Biochemist: The target is an ArnR1-like winged helix-turn-helix domain-containing protein from a Candidatus Bathyarchaeota archaeon: MRCFEENAGRVKTLRKHKRCCLKIMADILSVLTTRKNVRKTHIMYGANLSYTLLNRYLDEALNANLIRQNHDGYYKITSKGISFLNTYDSYIKKKEQVKEKIMEMNNKKSELQHLLSPQDI

The starting nanobody, numbered sequentially, is: QVQLVESGGGLVQPGGSLRLSCVDSRSLFKDAIHNWYRQAPGKERELVAALNITGDPFYADSVKGRFTISRDNAKNTVYLQMRDLKPEDTAVYYCNLLPIKRLGDTPWGQGTQVTVSS

Backbone model:
């Protein structure tokens, strides 16, 4: 699975508001853990996706065996999908820890820059 | 503050049974996926069983038919019933909860040791 930079041709205002593909997949899988008899419309609204983007991510999830579709048309999460959600949780934890370390490093950099400042005479 | 306490491990002969318990006093108990992991020496931690919010269980292929995950909401406790234990089941077993609405940080407990040897 590969993260895409554009959301299915829709114009986006800021890159900062764009969800990562891993987050989108986690949102889809989360819907499948909270209720039974899940259909496309439940996933579309629960994961806040356009119909085009939903179909693309559902195809990716099916191909990766993160989800399966039963004979009755309902979507189910697989054991691999559960592993994806747990790994994503760990990834978010690590990502926040890295952000904190970058802030600490930047604070030290700023302190060094201040120490290099000449004193007023 | 996370308070996950695993218990019920021990030494058992092949073919024996153990029941692991995981107690969580947090208010997220019923709104989370409940997981059991294990880690053998020199191996990566692996997911053994999970119970989603709707109560559907999931199992690793290596333990299907032998292990059963369950929960008791009144006691904030998740169980892993292990039957027909094999030497390859020897590991430290950990529980955690995955709060679906607040992904990002469930610390690991110390785990409970399970040793299967004759």
């Amino acid at each position: 699975m590969r993260c895409f930079e554009e959301n299915a041709g829709r114009v986006k205002t800021l890159r900062k508001h764009k969800r990562c593909c891993l987050k989108i997949m986690a949102d889809i899988l989360s819907v499948l853990t909270t209720r039974k008899n899940v259909r496309k419309t439940h996933i579309m609204y629960g994961a806040n996706l356009s119909y085009t983007l939903l179909n693309r991510y559902l195809d990716e999830a099916l191909n990766a065996n993160l989800i399966r579709q039963n004979h009755d048309g309902y979507y189910k999460i697989t054991s691999k999908g559960i592993s994806f959600l747990n790994t994503y949780d760990s990834y978010i934890k690590k990502k926040e820890q890295v952000k904190e370390k970058i802030m600490e490093m930047n604070n030290k950099k700023s302190e060094l820059q201040h120490l290099l400042s000449p004193q007023d005479i | 503050q996370v308070q996950l306490v695993e218990s019920g491990g021990g030494l058992v002969q092949p073919g024996g049974s153990l029941r692991l318990s995981c107690v969580d006093s947090r208010s997220l108990f019923k709104d989370a996926i409940h997981n059991w992991y294990r880690q053998a020496p020199g191996k990566e931690r692996e997911l053994v069983a999970a119970l989603n919010i709707t109560g559907d269980p999931f199992y690793a292929d290596s333990v299907k038919g032998r292990f059963t995950i369950s929960r008791d909401n009144a006691k904030n406790t998740v169980y892993l019933q292990m039957r027909d234990l094999k030497p390859e089941d020897t590991a430290v077993y950990y529980c955690n909860l995955l709060p679906i609405k607040r992904l990002g940080d469930t610390p690991w407990g110390q785990g409970t040791q399970v040793t299967v040897s004759s």

Structural biologist: Every structure and outcome here is computed, and none reflects a measured affinity.

Biochemist: What does the first step, Phe58→Glu + Leu103→Lys + Gly104→Asn in the nanobody, do?

Structural biologist: Predicted affinity is about the same, so the starting design remains the current lead. In CDR2, Glu58 forms a salt bridge with target Arg68 but loses Phe58's packing on target Ile77, Thr78 and Ser79. In CDR3, Lys103 trades target Tyr88 for a salt bridge with Asp89, while position 104's backbone hydrogen bond moves from target Asp89 to Lys93. Gains and losses may cancel.

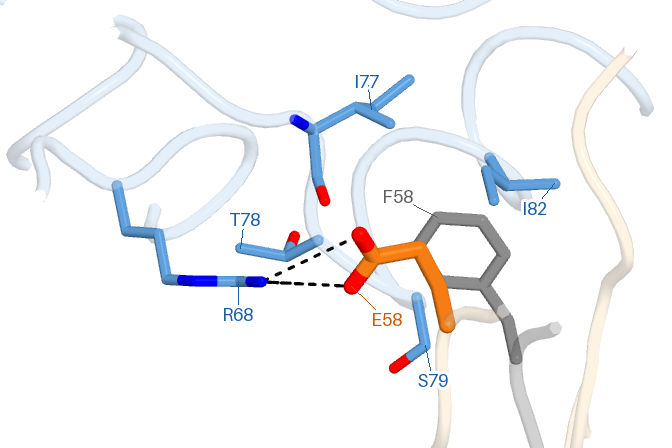
Phe58→Glu near target Arg68, Ile77 and Ile82, with the old side chain gray, the new orange and target residues blue. Only one of the repeated predictions is pictured each time, with dashes for its possible hydrogen bonds; the description keeps to bonds found in a majority of the models.

Biochemist: And Lys30→Arg + Phe58→His + Asp105→Asn?

Structural biologist: The set is predicted to be harmless, without displacing the current lead. Histidine's ring covers the same target patch as phenylalanine's, and positions 30 and 105 make little contact. Binder Asp56 gains a salt bridge with target Lys76, but Gly104 loses its bond to target Asp89.

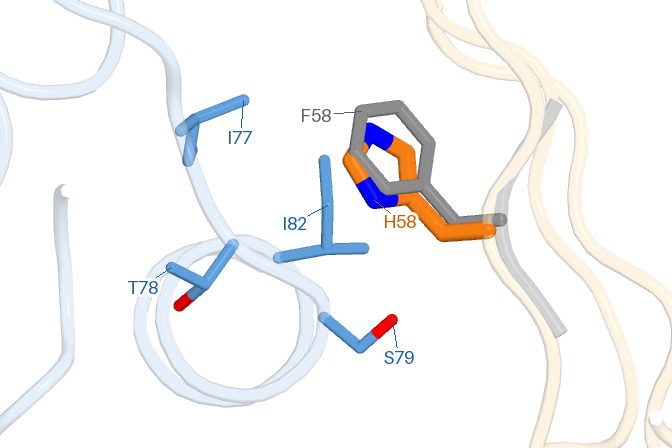
Phe58→His beside target Ile77, Thr78, Ser79 and Ile82.

Biochemist: How about Ile33→Asn + Ile53→Thr?

Structural biologist: It comes out far behind in the prediction, with no reliable binding arrangement. The isoleucines, in CDR1 and CDR2, rest against target Thr33 and Thr34 respectively. Polar replacements may cover those threonines' methyl groups poorly, though either change could be responsible.

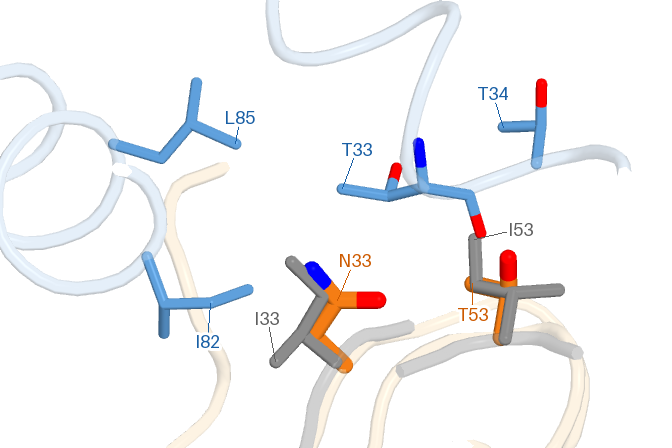
Ile33→Asn + Ile53→Thr, overlaid on the earlier pose, near target Thr33 and Thr34.

Biochemist: What about Leu103→Phe + Pro107→Ala?

Structural biologist: Predicted affinity is higher, and this becomes the current lead. Leu103 reaches only target Tyr88, whereas Phe103 spreads across target Ala26, Leu85, Tyr88, Asp89 and Ile92. A broad ring suits that largely hydrophobic helical surface and probably explains the gain, though it isn't tested alone. Position 107 merely loses a glancing contact with target Lys93.

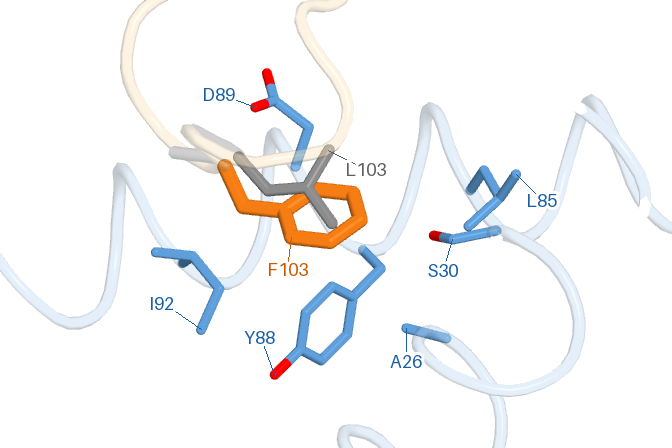
Leu103→Phe among target Ala26, Leu85, Tyr88 and Ile92.

Biochemist: Next, Asp56→Gln + Leu98→Phe + Gly104→Leu?

Structural biologist: That is expected to be a much weaker binder, and its placement is uncertain. Asp56's salt bridge with target Lys36 needs the charge. Leu98, in CDR3, lies against target Leu85, Asn86 and Asp89, where a ring might not fit. Replacing flexible Gly104 could also disturb its backbone bond to target Asp89.

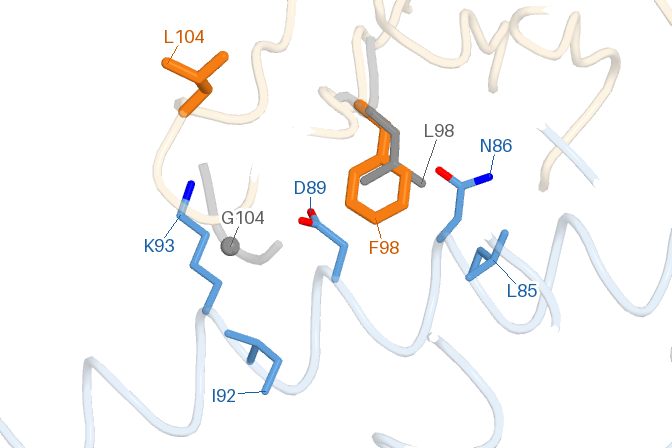
Leu98→Phe + Gly104→Leu, superimposed on the earlier pose, near target Leu85, Asn86 and Asp89.

Biochemist: What happens with Ile53→Val + Phe103→Tyr?

Structural biologist: Predicted affinity hardly moves, so the current lead stays. Val53 preserves the backbone bond to target Thr33 and the packing on Thr34. Tyr103 adds hydrogen bonds to target Ala26, Asp27 and Ser30 but no longer packs on Leu85 or Asp89. Those bonds may only repay the cost of taking a hydroxyl out of water.

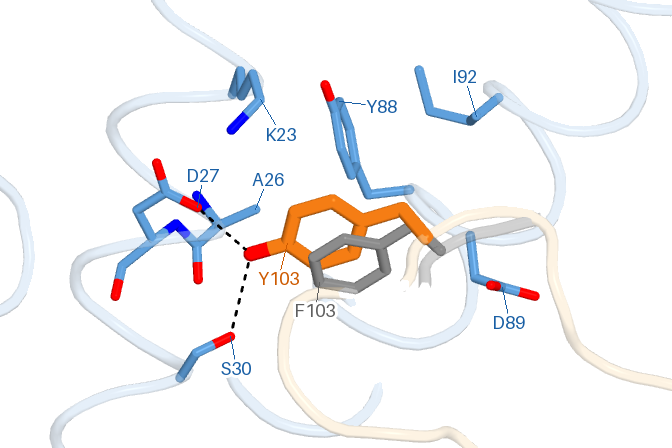
Phe103→Tyr with target Ala26, Asp27, Ser30 and Tyr88.

Biochemist: And Thr106→Lys + Ala107→Val?

Structural biologist: The pair comes out level in the prediction and isn't kept. Thr106 hydrogen-bonds to target Asp89 and Lys93, while Lys106 bonds to target Asn86 and Asp89, apparently an even exchange. Val107, like alanine, has no lasting contact.

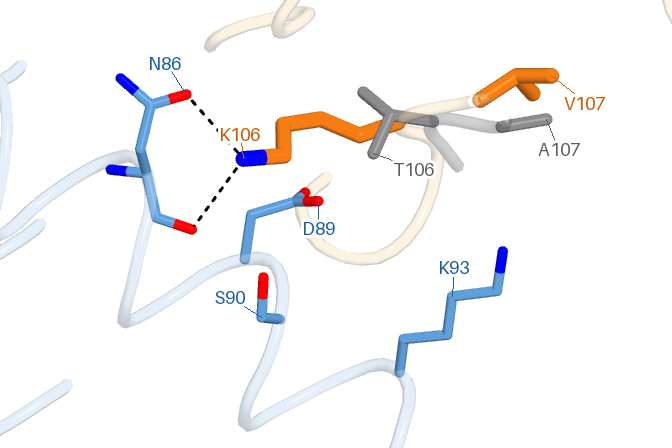
Thr106→Lys + Ala107→Val near target Asn86, Asp89 and Lys93.

Biochemist: Suppose the leucine and phenylalanine swap places, Leu98→Phe + Phe103→Leu?

Structural biologist: The swap is predicted to be very harmful, leaving no dependable pose. Leu103 presumably gives up the ring's broad packing, but the starting design docks with leucine there. Suspicion therefore falls on Phe98, shared with the fifth step and perhaps too bulky against target Leu85, Asn86 and Asp89.

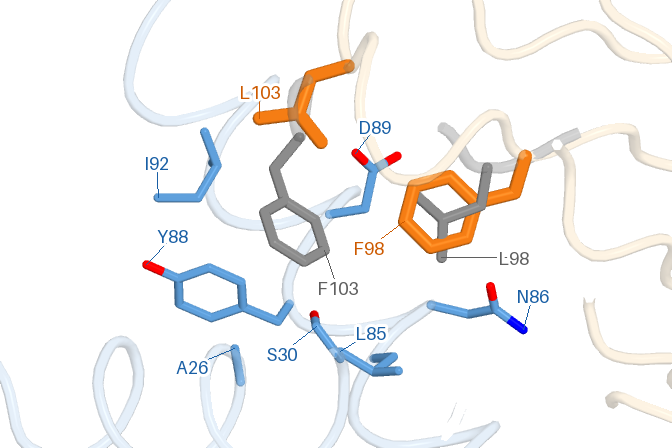
Leu98→Phe + Phe103→Leu, placed on the earlier pose, near target Leu85, Asn86 and Tyr88.

Biochemist: How does Ile100→Val + Asp105→Asn + Thr106→Ser fare?

Structural biologist: It comes out ahead in the prediction and becomes the current lead. Val100 still rests on target Ser30. Asn105 gains a backbone bond to target Asp89, and Ser106 adds a side-chain bond to target Lys93, although Phe103 leaves target Ile92. Removing a negative charge near target Asp89 may help, but Asn105 brings no net gain in the second step, so the credit stays with the set.

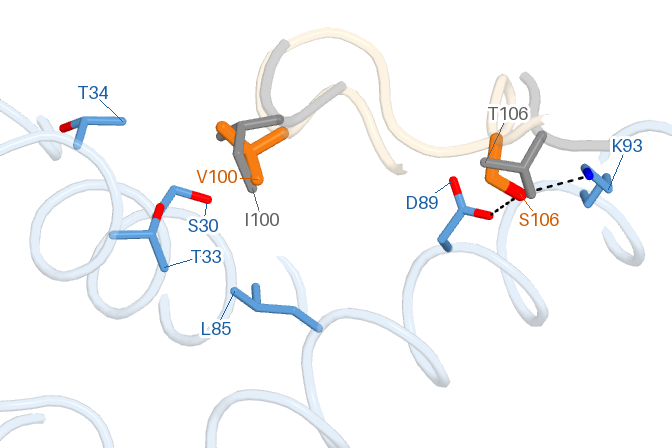
Thr106→Ser + Ile100→Val with target Ser30, Asp89 and Lys93.

Biochemist: Then Asn52→His + Asn96→Lys + Gly104→Pro?

Structural biologist: Predicted affinity is far lower. His52 and Lys96 add hydrogen bonds to target Thr33 and Asn86 respectively. Pro104 touches target Ile92 and Lys93 but, lacking an amide hydrogen, cannot donate a backbone bond to Asp89. Binder Thr54 also loses its bond to target Thr33, and Phe103 leaves target Ala26. A distorted CDR3 is one possible cause.

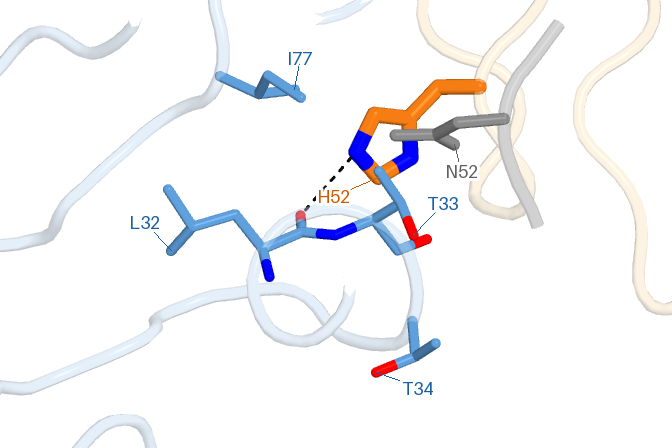
Asn52→His near target Leu32, Thr33 and Thr34.

Biochemist: What comes of Ile33→Val + Phe58→His + Val100→Thr?

Structural biologist: This is expected to be a weaker binder. Val33 still meets target Thr33, His58 loses target Thr78 and Ser79, and Thr100 trades packing on target Ser30 for a backbone bond. Thinner packing may be the cost, though binder Leu47 and Ala50 now reach target Ile82, so the contacts don't settle it.

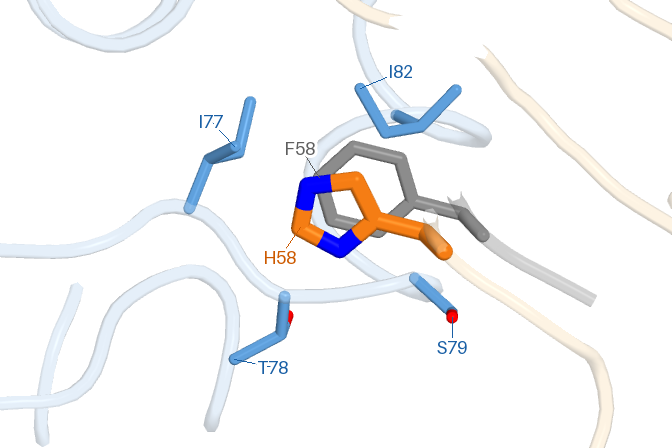
Phe58→His alongside target Ile77, Thr78, Ser79 and Ile82.

Biochemist: And Asp31→Lys + Ile33→Val?

Structural biologist: It falls far behind in the prediction, without a trustworthy pose. Asp31 has no stable target contact, and Val33 reaches target Thr33 in the previous step, so contacts don't explain this. Reversing a charge near a lysine-rich target might contribute.

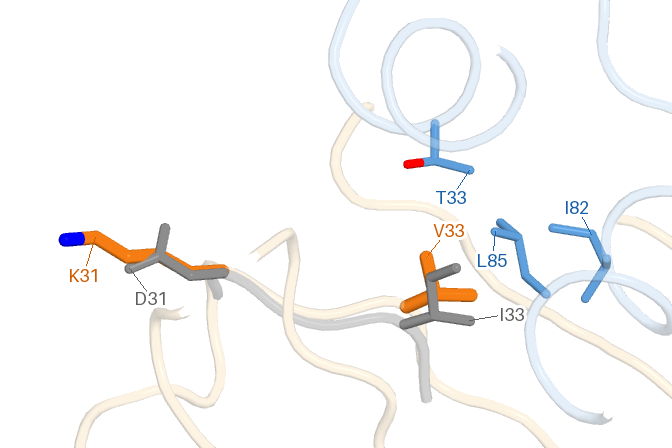
Asp31→Lys + Ile33→Val, overlaid on the earlier pose, near target Thr33, Ile82 and Leu85.

Biochemist: What about Ile33→Phe + Asn52→Thr + Phe103→Val?

Structural biologist: These are predicted to be harmful together. Phe33 shifts from target Thr33 to Ile82, while Thr52 stays on target Thr33. The smaller Val103 loses target Ala26 and Leu85, and binder Leu98 and Val100 shed contacts too, suggesting a looser CDR3.

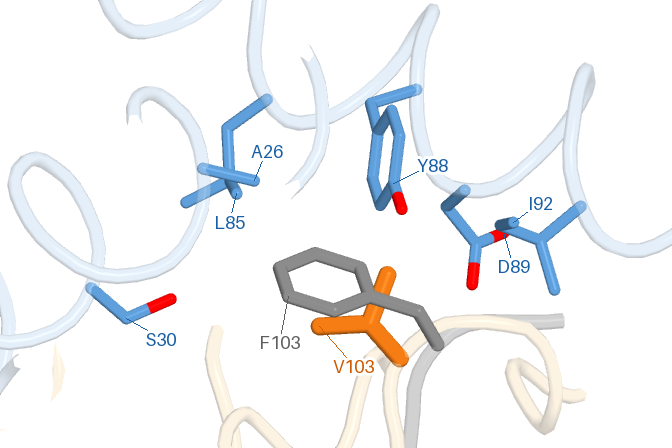
Phe103→Val amid target Ala26, Leu85, Tyr88 and Asp89.

Biochemist: How about Leu98→Asn + Phe103→Ser?

Structural biologist: Predicted affinity is lower. Asn98 replaces packing on target Leu85 and Asn86 with hydrogen bonds. Ser103 touches target Tyr88 and Ile92 but loses Ala26, Leu85 and Asp89. Polar bonds seem a poor substitute for covering this hydrophobic patch.

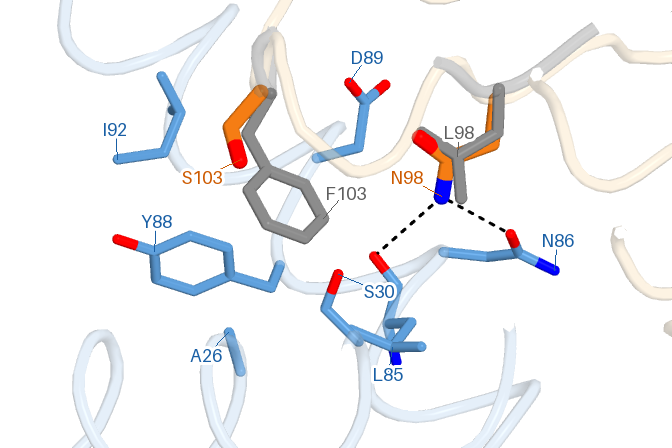
Leu98→Asn + Phe103→Ser near target Leu85, Asn86 and Tyr88.

Biochemist: And Ile53→Pro + Phe103→Met + Ala107→Pro?

Structural biologist: The set is predicted to be harmless but no better, so the current lead holds. Pro53 replaces a backbone bond to target Thr33 with packing, and Pro107 makes no regular contact. Met103 keeps target Leu85, Tyr88 and Asp89, losing Ala26, so a long hydrophobic chain apparently serves. Binder Asn105 and Ser106 lose hydrogen bonds without evident net cost.

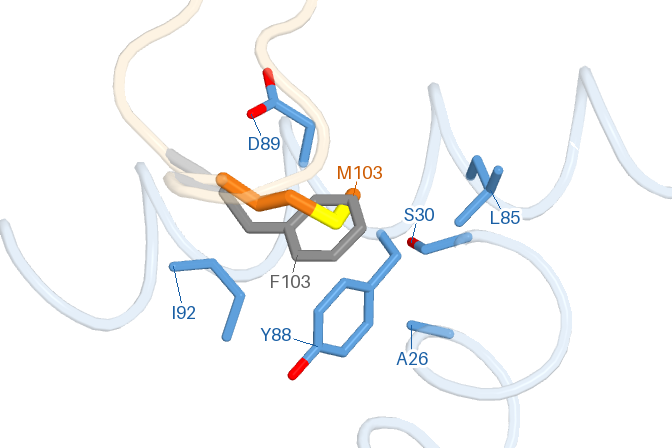
Phe103→Met beside target Ala26, Leu85, Tyr88 and Asp89.

Biochemist: What does Asn52→Leu + Ile53→Pro + Phe58→His do?

Structural biologist: It is expected to be a stronger binder and becomes the current lead. Leu52 extends from target Thr33 to Ile82, which binder Leu47 and Ala50 also reach. Pro53 lies against target Thr33 and Thr34, and His58 keeps target Ile77, Thr78 and Ile82. Hydrogen bonds to target Thr33 and Asn86 are lost, so hydrophobic burial may explain the gain. Pro53 and His58 appear earlier without gains, which points to Leu52 but doesn't isolate it.

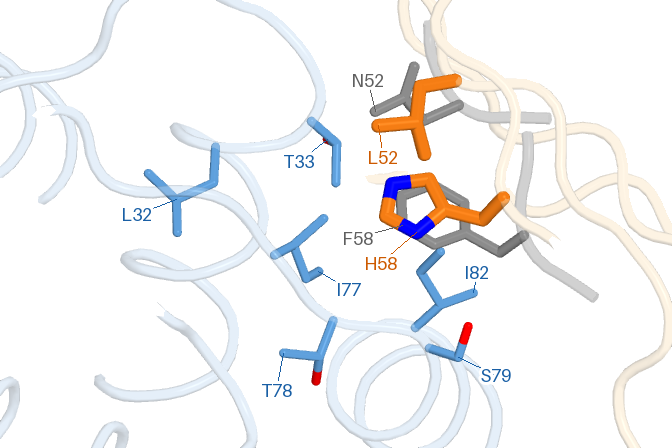
Phe58→His + Asn52→Leu with target Thr33, Ile77 and Ile82.

Biochemist: And Tyr59→Val + Leu98→Gln + Phe103→His?

Structural biologist: That comes out behind in the prediction. Position 59 loses only a faint contact with target Ser79. Gln98 hydrogen-bonds to target Asn86 but leaves Asp89, and His103 touches only target Tyr88 and Ile92. Again, polar side chains seem to suit this patch less well.

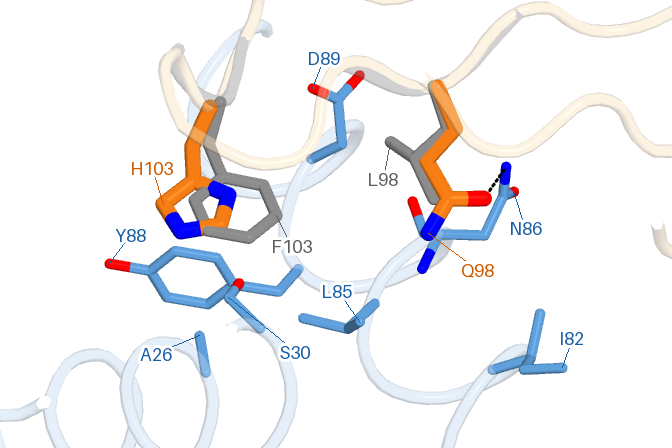
Leu98→Gln + Phe103→His near target Ala26, Leu85, Asn86 and Tyr88.

Biochemist: Which design is best overall?

Structural biologist: The one combining the fourth, ninth and sixteenth steps, with a confidently modelled interface and predicted affinity far above the start: QVQLVESGGGLVQPGGSLRLSCVDSRSLFKDAIHNWYRQAPGKERELVAALLPTGDPHYADSVKGRFTISRDNAKNTVYLQMRDLKPEDTAVYYCNLLPVKRFGNSAWGQGTQVTVSS

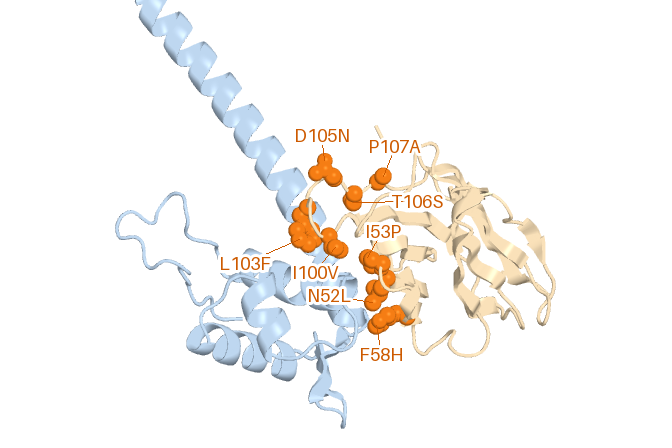
The final complex, with the target pale blue, the binder pale orange and side chains differing from the start as orange spheres.

Biochemist: So what does this target want from a binder?

Structural biologist: The predictions favor hydrophobic cover on two patches, though every change is judged alongside others. Around target Ala26, Leu85 and Tyr88, they favor binder Leu98 and a large side chain at 103, with phenylalanine, tyrosine and methionine all serving. Across target Thr33, Thr34, Ile77 and Ile82, they favor binder Ile33, Leu52, a nonpolar residue at 53 and a ring at 58. Binder Val100 rests on target Ser30, while Gly104, Asn105 and Ser106 hydrogen-bond to target Asp89, with Ser106 also reaching Lys93.

They disfavor designs with phenylalanine or polar residues at binder position 98, valine, serine or histidine at 103, leucine or proline at 104, lysine at 31, or replacements for Ile33. Extra hydrogen bonds or salt bridges that come at the expense of packing generally bring no predicted gain.